Substitutions in a nanobody designed against a polyhydroxyalkanoic acid system protein

The target, a polyhydroxyalkanoic acid system protein from Gammaproteobacteria: MSQISVERSHSLGLETARAKVGALAEKLTRDYGVECRWEGDTLQFSRTGVDGRIEVGEDKVRVDATLGFFFSALSSQIEHEIEKKLDKALQA

The starting nanobody: QVQLVESGGGLVQAGGSLRLSCAASGRTSNIIQMGWFRQAPGKEREFVAAIRLRDGVTYYADSVKGRFTISRDNAKNTVYLQMNSLKPEDTAVYYCAALSLLPGGTGPPFALYWGQGTQVTVSS

A model of the two together, with the target as the first chain:
Amino acid sequence: MSQISVERSHSLGLETARAKVGALAEKLTRDYGVECRWEGDTLQFSRTGVDGRIEVGEDKVRVDATLGFFFSALSSQIEHEIEKKLDKALQA
Amino acid sequence: QVQLVESGGGLVQAGGSLRLSCAASGRTSNIIQMGWFRQAPGKEREFVAAIRLRDGVTYYADSVKGRFTISRDNAKNTVYLQMNSLKPEDTAVYYCAALSLLPGGTGPPFALYWGQGTQVTVSS
Repeated sequence: MSQISVERSHSLGLETARAKVGALAEKLTRDYGVECRWEGDTLQFSRTGVDGRIEVGEDKVRVDATLGFFFSALSSQIEHEIEKKLDKALQA
Repeated sequence: QVQLVESGGGLVQAGGSLRLSCAASGRTSNIIQMGWFRQAPGKEREFVAAIRLRDGVTYYADSVKGRFTISRDNAKNTVYLQMNSLKPEDTAVYYCAALSLLPGGTGPPFALYWGQGTQVTVSS
């Protein structure tokens, strides 16, 4: 299994950052079939072979994901995609 | 862009064997990994076995190690799952999966494709 951790700072504030992450979640559902669920300010996401979370704070967002064996060969590509999507979502 | 067709499922007594096949067609040149998942009624789909196509490295779920063998033909478009020493708990719909790289650009960098599934039923 492989682990991915990505963190980014932002100046959006919690409410705006949470809304941006919510919009990202809808896109992940459409593009990758990921199921998403909020628990407080943490978005849980999962699909077969991928589990993770997005923790939203006042000035930071952190993504942690665990990849099962079938997806571990793409760990770098998935991490890069997460970084790209998060950077785009957090644009002020 | 990739179609996967499973075959070889059926009814078998405990202790028996089955061989599943999965044929890939369409845009198969970008497939980097193929494998098998299974789903029993009321349960989540779970990983069974995978083979990385470039070098043939295999992976197995603990529950099937020593009993199941994944392999491929030399053309890389068909994978097989040899299932030996079958148990009633192996009863499930078995799905072929393929992981494909996509061209760079505006879309996602990879895609996951599924077959329609083939039923395996192991009677006691």

The site centers on the target's Phe69, Phe70, Phe71 and Leu74, flanked by Tyr32, Ile78 and Glu81. Target Phe70 sits among the binder's Gln33, Phe37, Phe47, Ala50, Ala97, Leu99 and Leu112, while binder residues 108 to 110, in the CDR3 loop, cover the flank. Numbering is sequential along each chain, with no antibody scheme, and all substitutions are in the binder. Structures and binding effects here are model predictions, so experiments might show something different.

For this binder, I32K is predicted to help binding. Lys32, in CDR1, lies against target Leu74 as isoleucine did, probably using its hydrocarbon stem. Next door, binder Gln33 gains hydrogen bonds to target Ser72 and the backbone of Phe69 and Ala73, so the benefit may be indirect. This mutant becomes the running best.

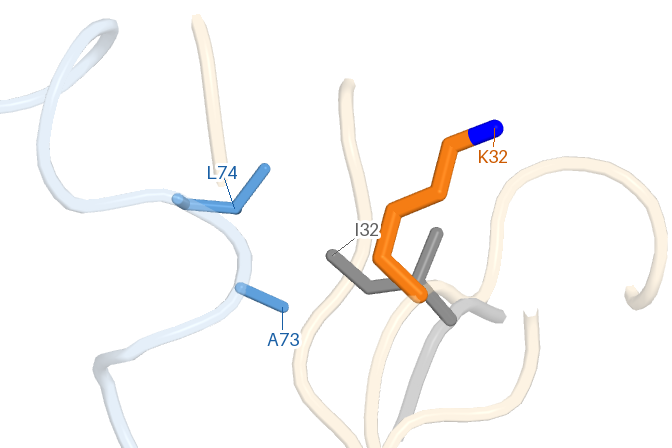
I32K near target Ala73 and Leu74, with the old side chain gray, the new one orange and target residues blue. In every panel, a dashed line is a polar contact in that particular model; the text follows the consensus of the predictions, so the two can differ.

For the binder carrying Q33M+P109I, predicted association is disfavored relative to the running best. Met33 still touches target Phe70 and Ala73 but gives up glutamine's hydrogen bonds. Ile109 finds no stable contact where proline met target Glu81, and binder Pro108 and Phe110 lose target Tyr32. Either substitution could be responsible.

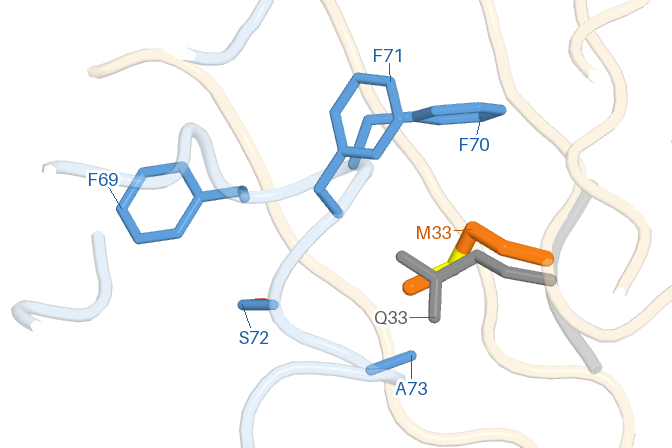
Q33M beside target residues Phe69 to Ala73.

As a result of L99G+F110I, much of the predicted affinity is lost. Binder Leu99 covered target Phe70, Phe71 and Leu74, and binder Phe110 reached Tyr32, Leu74, Ile78 and Glu81. The mutant cannot be placed reliably, plausibly because shrinking both side chains hollows out the hydrophobic core.

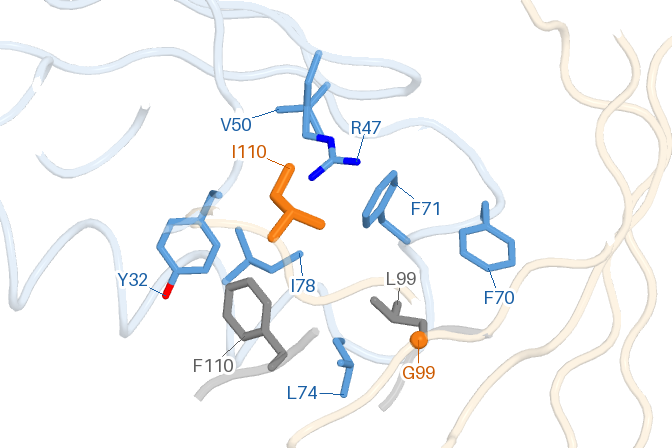
L99G+F110I overlaid on the earlier pose, near target Tyr32, Phe70, Phe71, Leu74 and Ile78.

Should D55G+P109I be made, recognition of the target is expected to improve. This time Ile109 rests on target Gln77, Ile78 and Glu81, and its backbone hydrogen-bonds to target Tyr32; unlike proline, it has an NH to offer. Binder Arg52 gains a bond to the target's Ser72 backbone, and binder Phe110 reaches Phe71. Position 55, in CDR2, has no lasting contact before or after, but may still contribute. Both substitutions are carried forward.

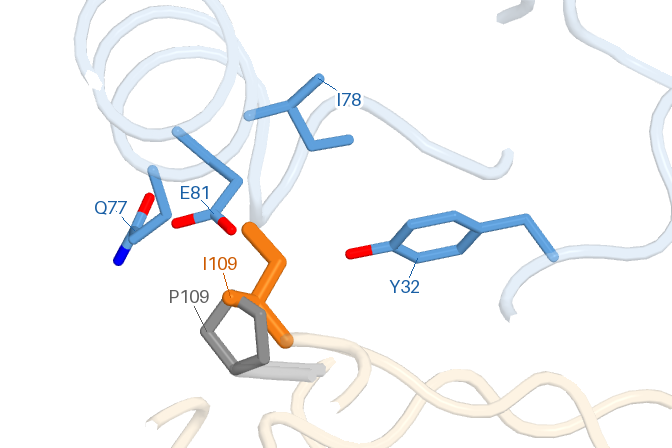
P109I with target Tyr32, Gln77, Ile78 and Glu81.

In the R52S+L112V mutant, the modelled interaction is weakened. Ser52 loses arginine's bond to the target's Ser72 backbone and only grazes Ala73, while Val112 adds target Phe71 to leucine's contact with Phe70. Binder Pro108 also slips off target Asp31 and Tyr32. Losing arginine's reach is a plausible cause, though not an isolated one.

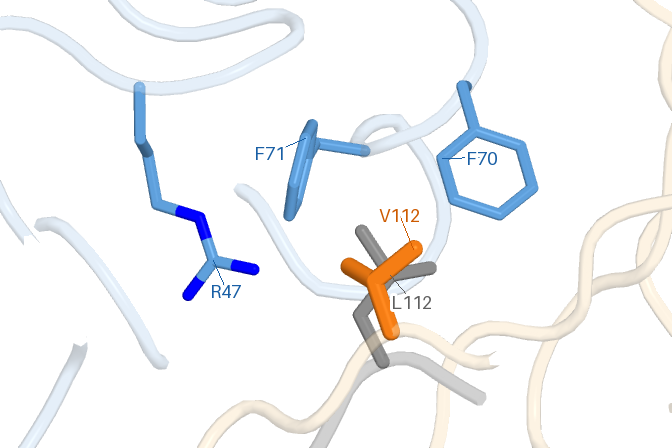
L112V near target Arg47, Phe70 and Phe71.

Next is S100Y+T106W, a large predicted regression from the running best. Binder Ser100 only brushed target Leu74, and the backbone of binder Thr106 bonded to target Lys27. No dependable binding arrangement emerges; two bulky rings may disturb the shape of CDR3.

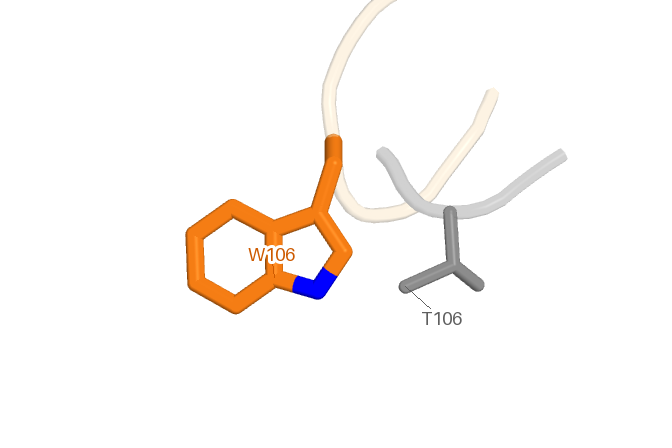
T106W overlaid on the earlier pose, with no target residue close enough to draw.

For this binder, L99F+F110R is predicted to hinder binding severely, leaving its position on the target uncertain. A rigid ring at 99 may crowd target Phe70 and Phe71, while arginine brings a charge to where binder Phe110 met Tyr32, Phe71, Leu74 and Ile78.

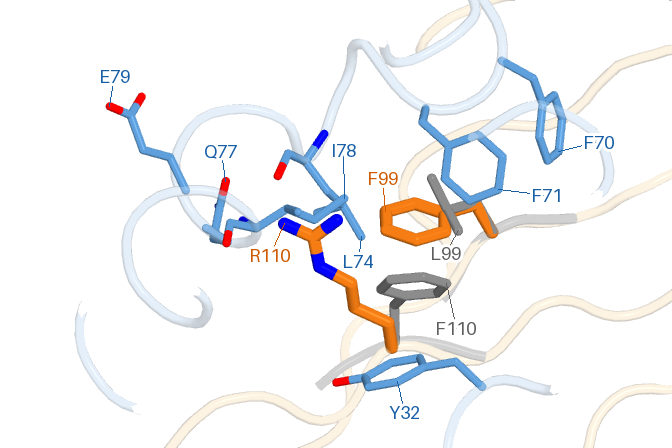
L99F+F110R overlaid on the earlier pose, near target Tyr32, Phe70, Phe71, Leu74 and Ile78.

With Q33S+L99T, computed association is strongly disfavored relative to the running best. Ser33 loses glutamine's hydrogen bonds and scarcely reaches target Phe70 and Ala73. Thr99 keeps leucine's partners, target Phe70, Phe71 and Leu74, but is smaller and more polar. Both probably cover the patch less well.

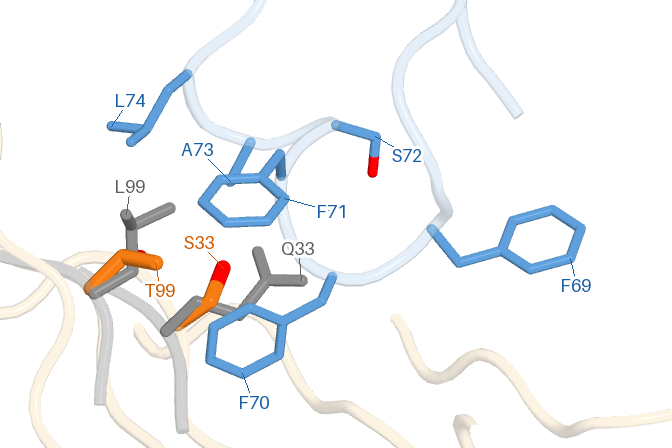
Q33S+L99T beside target residues Phe69 to Leu74.

As a result of Q33E+I109D, predicted affinity falls sharply, and no trustworthy complex is obtained. Glutamate cannot donate hydrogen bonds to the target backbone as Gln33 could. Aspartate puts a negative charge where Ile109 lay against target Ile78 and Glu81, and may repel the latter.

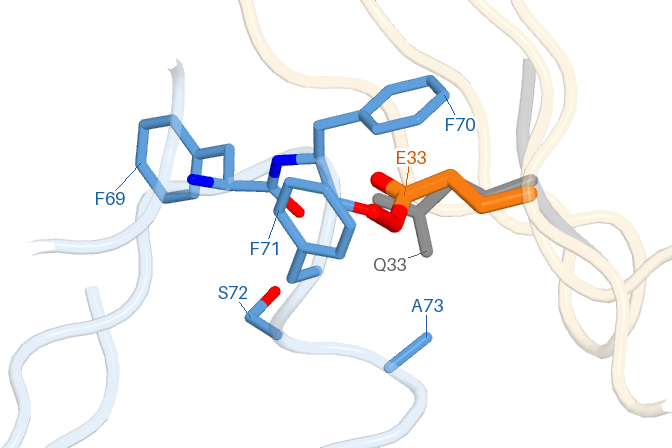
Q33E beside target residues Phe69 to Ala73.

Should Q33M+L112V be made, recognition is expected to improve. Met33 gives up glutamine's hydrogen bonds but stays against target Phe70 and Ala73, and Val112 touches both target Phe70 and Phe71, where leucine touched only Phe70. A better nonpolar fit may offset the lost bonds. Each substitution appeared earlier in a losing pair, so a pair's result is no verdict on its members. Both join the running best.

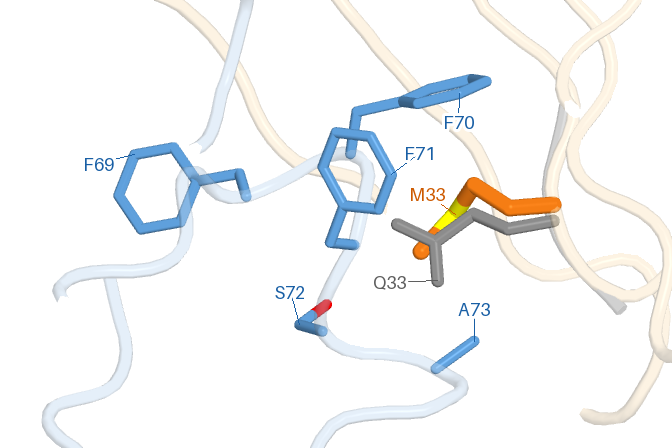
Q33M with target Phe69, Phe70, Phe71, Ser72 and Ala73.

In the M33F+M34Y mutant, the predicted interaction is greatly weakened, with no convincing placement. Flexible Met33 fitted against target Phe70 and Ala73, where a ring may not. Binder Met34 hardly met Phe70; this position usually faces into the nanobody, so tyrosine could strain the fold.

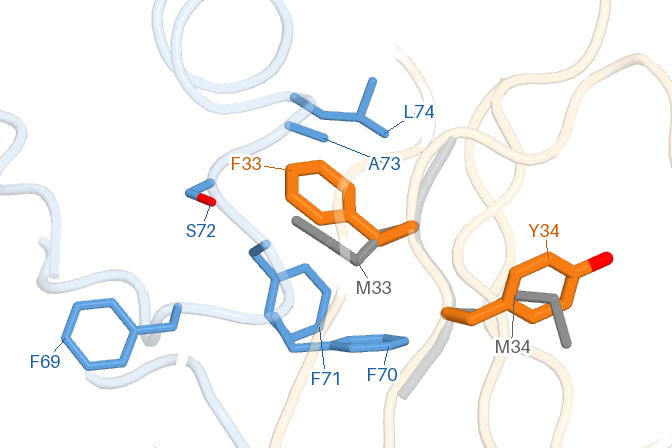
M33F+M34Y overlaid on the earlier pose, beside target residues Phe69 to Leu74.

Next is I109N, a large computed regression from the running best. Asn109 keeps the backbone bond to target Tyr32 and adds a hydrogen bond to Glu81, but loses isoleucine's packing on Gln77, Ile78 and Glu81. Binder Tyr59 also loses its bond to target Ser72. This lone substitution suggests that nonpolar packing at 109 outweighs an extra polar contact.

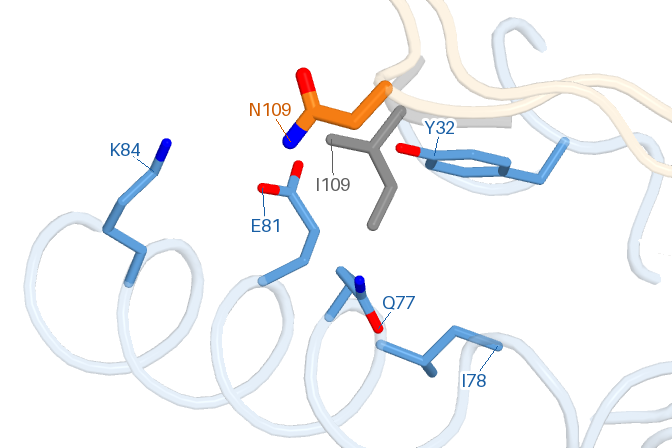
I109N near target Tyr32, Gln77, Ile78, Glu81 and Lys84.

For this binder, K32R+I109W is predicted to hinder binding. Arg32 only skims target Ala73 and Leu74, whereas lysine rested on Leu74. Trp109 keeps all of isoleucine's contacts and adds Leu74. The loss may come from arginine's looser fit or tryptophan's bulk; the contacts do not settle it.

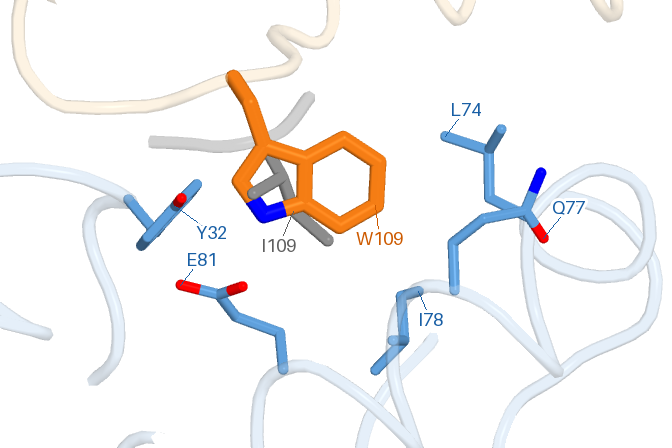
I109W with target Tyr32, Leu74, Gln77, Ile78 and Glu81.

For the binder carrying A50L+G107L, modelled association is heavily disfavored, and the docking is unreliable. Binder Ala50 and Gly107 lay at the edge of contact with target Phe70 and Asp31, respectively. Leucine may overfill the space beside Phe70, or block a loop turn that glycine allows.

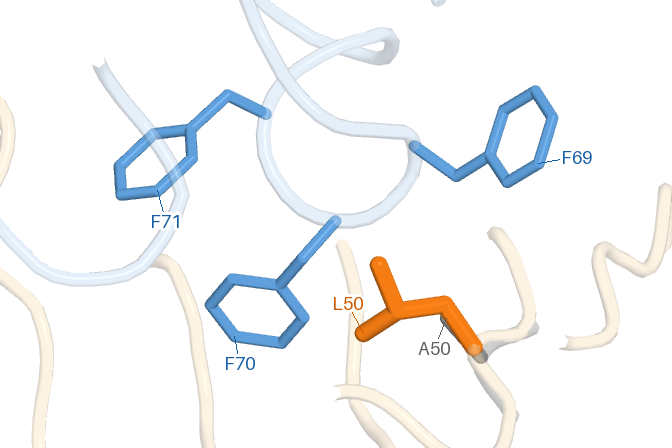
A50L overlaid on the earlier pose, near target Phe69, Phe70 and Phe71.

As a result of P108K+F110Y, a great deal of predicted affinity is lost, and the binder's placement is in doubt. Lysine removes the rigid proline that lay on target Asp31 and Tyr32. Tyrosine adds a hydroxyl that may be hard to bury among target Phe71, Leu74 and Ile78.

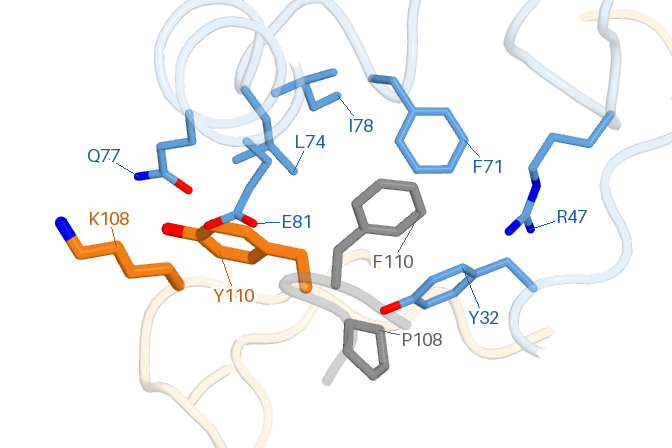
P108K+F110Y near target Tyr32, Phe71, Leu74, Ile78 and Glu81.

Should I109N+V112Y be made, recognition is expected to deteriorate greatly. Asn109 retains only a hydrogen bond to target Glu81. Tyr112 bonds to target Arg47 and the Tyr32 backbone and stays on Phe71, but leaves Phe70. Binder Arg52 and Tyr59 both lose their bonds to target Ser72. I109N was costly alone, and tyrosine does not rescue it.

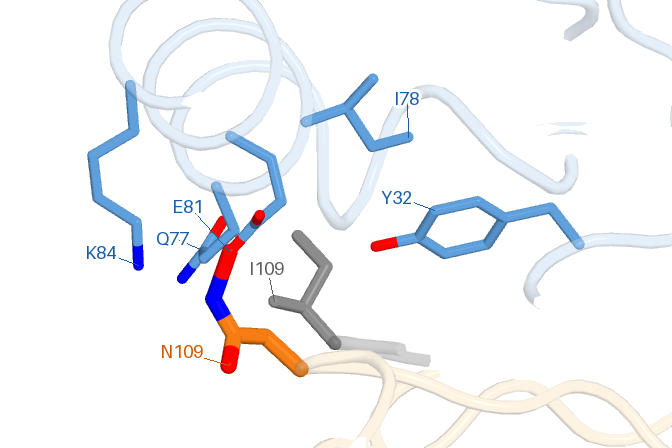
I109N with target Tyr32, Gln77, Ile78, Glu81 and Lys84.

In the M33G+I109Y mutant, the computed interaction is much weakened. With no side chain, Gly33 loses target Ala73 and nearly loses Phe70. Tyr109 keeps the backbone bond to target Tyr32 and contact with Gln77 and Glu81, but misses Ile78. Each change probably leaves hydrophobic surface uncovered.

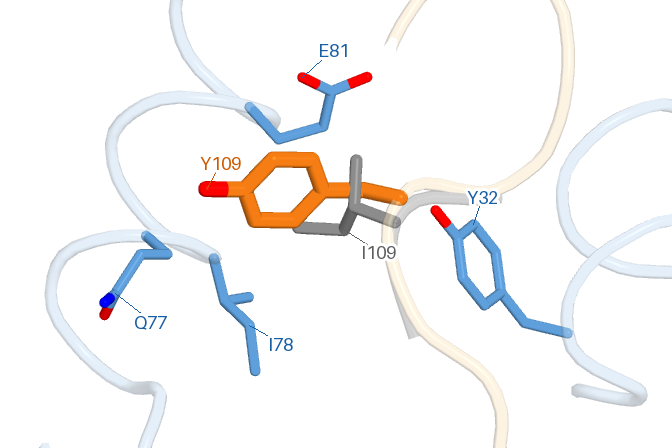
I109Y near target Tyr32, Gln77, Ile78 and Glu81.

Next is G35D+L101V, a large predicted regression that yields no credible bound arrangement. Binder Gly35 sat just within reach of target Phe70, so aspartate may force bulk and charge against that ring. Valine is shorter than binder Leu101 and may lose its hold on target Leu74.

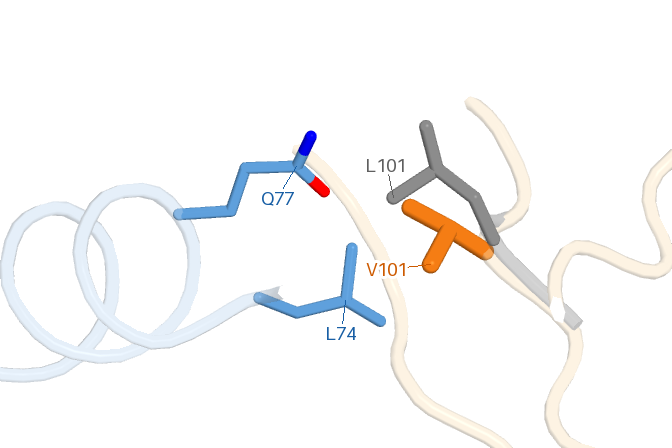
L101V near target Leu74 and Gln77.

The best design overall carries I32K+Q33M+D55G+P109I+L112V. It is predicted to bind far better than the start, with a confidently modelled interface.

Its sequence: QVQLVESGGGLVQAGGSLRLSCAASGRTSNIKMMGWFRQAPGKEREFVAAIRLRGGVTYYADSVKGRFTISRDNAKNTVYLQMNSLKPEDTAVYYCAALSLLPGGTGPIFAVYWGQGTQVTVSS

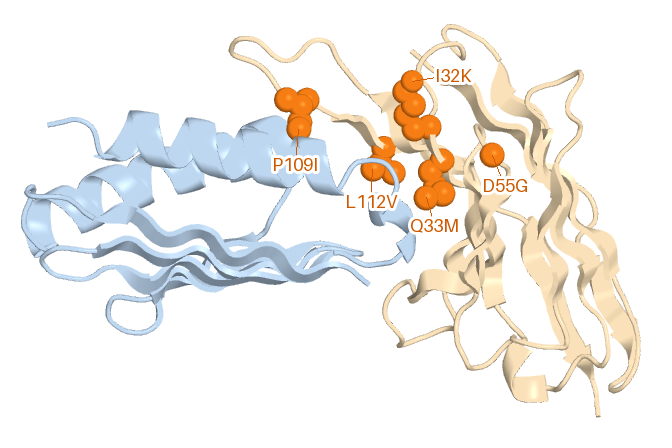
The final complex, with the target pale blue, the binder pale orange and side chains that differ from the start as orange spheres.

The predictions favor a close, mostly nonpolar fit around the target's Phe70, Phe71 and Leu74. On the binder, that means flexible methionine at 33, leucine at 99 and 101, compact valine at 112 and lysine at 32, alongside the untested Phe37, Phe47 and Ala97. Toward target Tyr32 and Ile78, they favor binder Pro108, a branched hydrophobe at 109 and Phe110, with binder Arg52 and Tyr59 supplying hydrogen bonds to target Ser72.

They disfavor trading packing at 109 for a polar contact. They also suggest avoiding very short side chains at 33 and 99, bulk at 35 and 50, and charge beside the target's hydrophobic patch, although those lessons rest on paired substitutions and are less certain.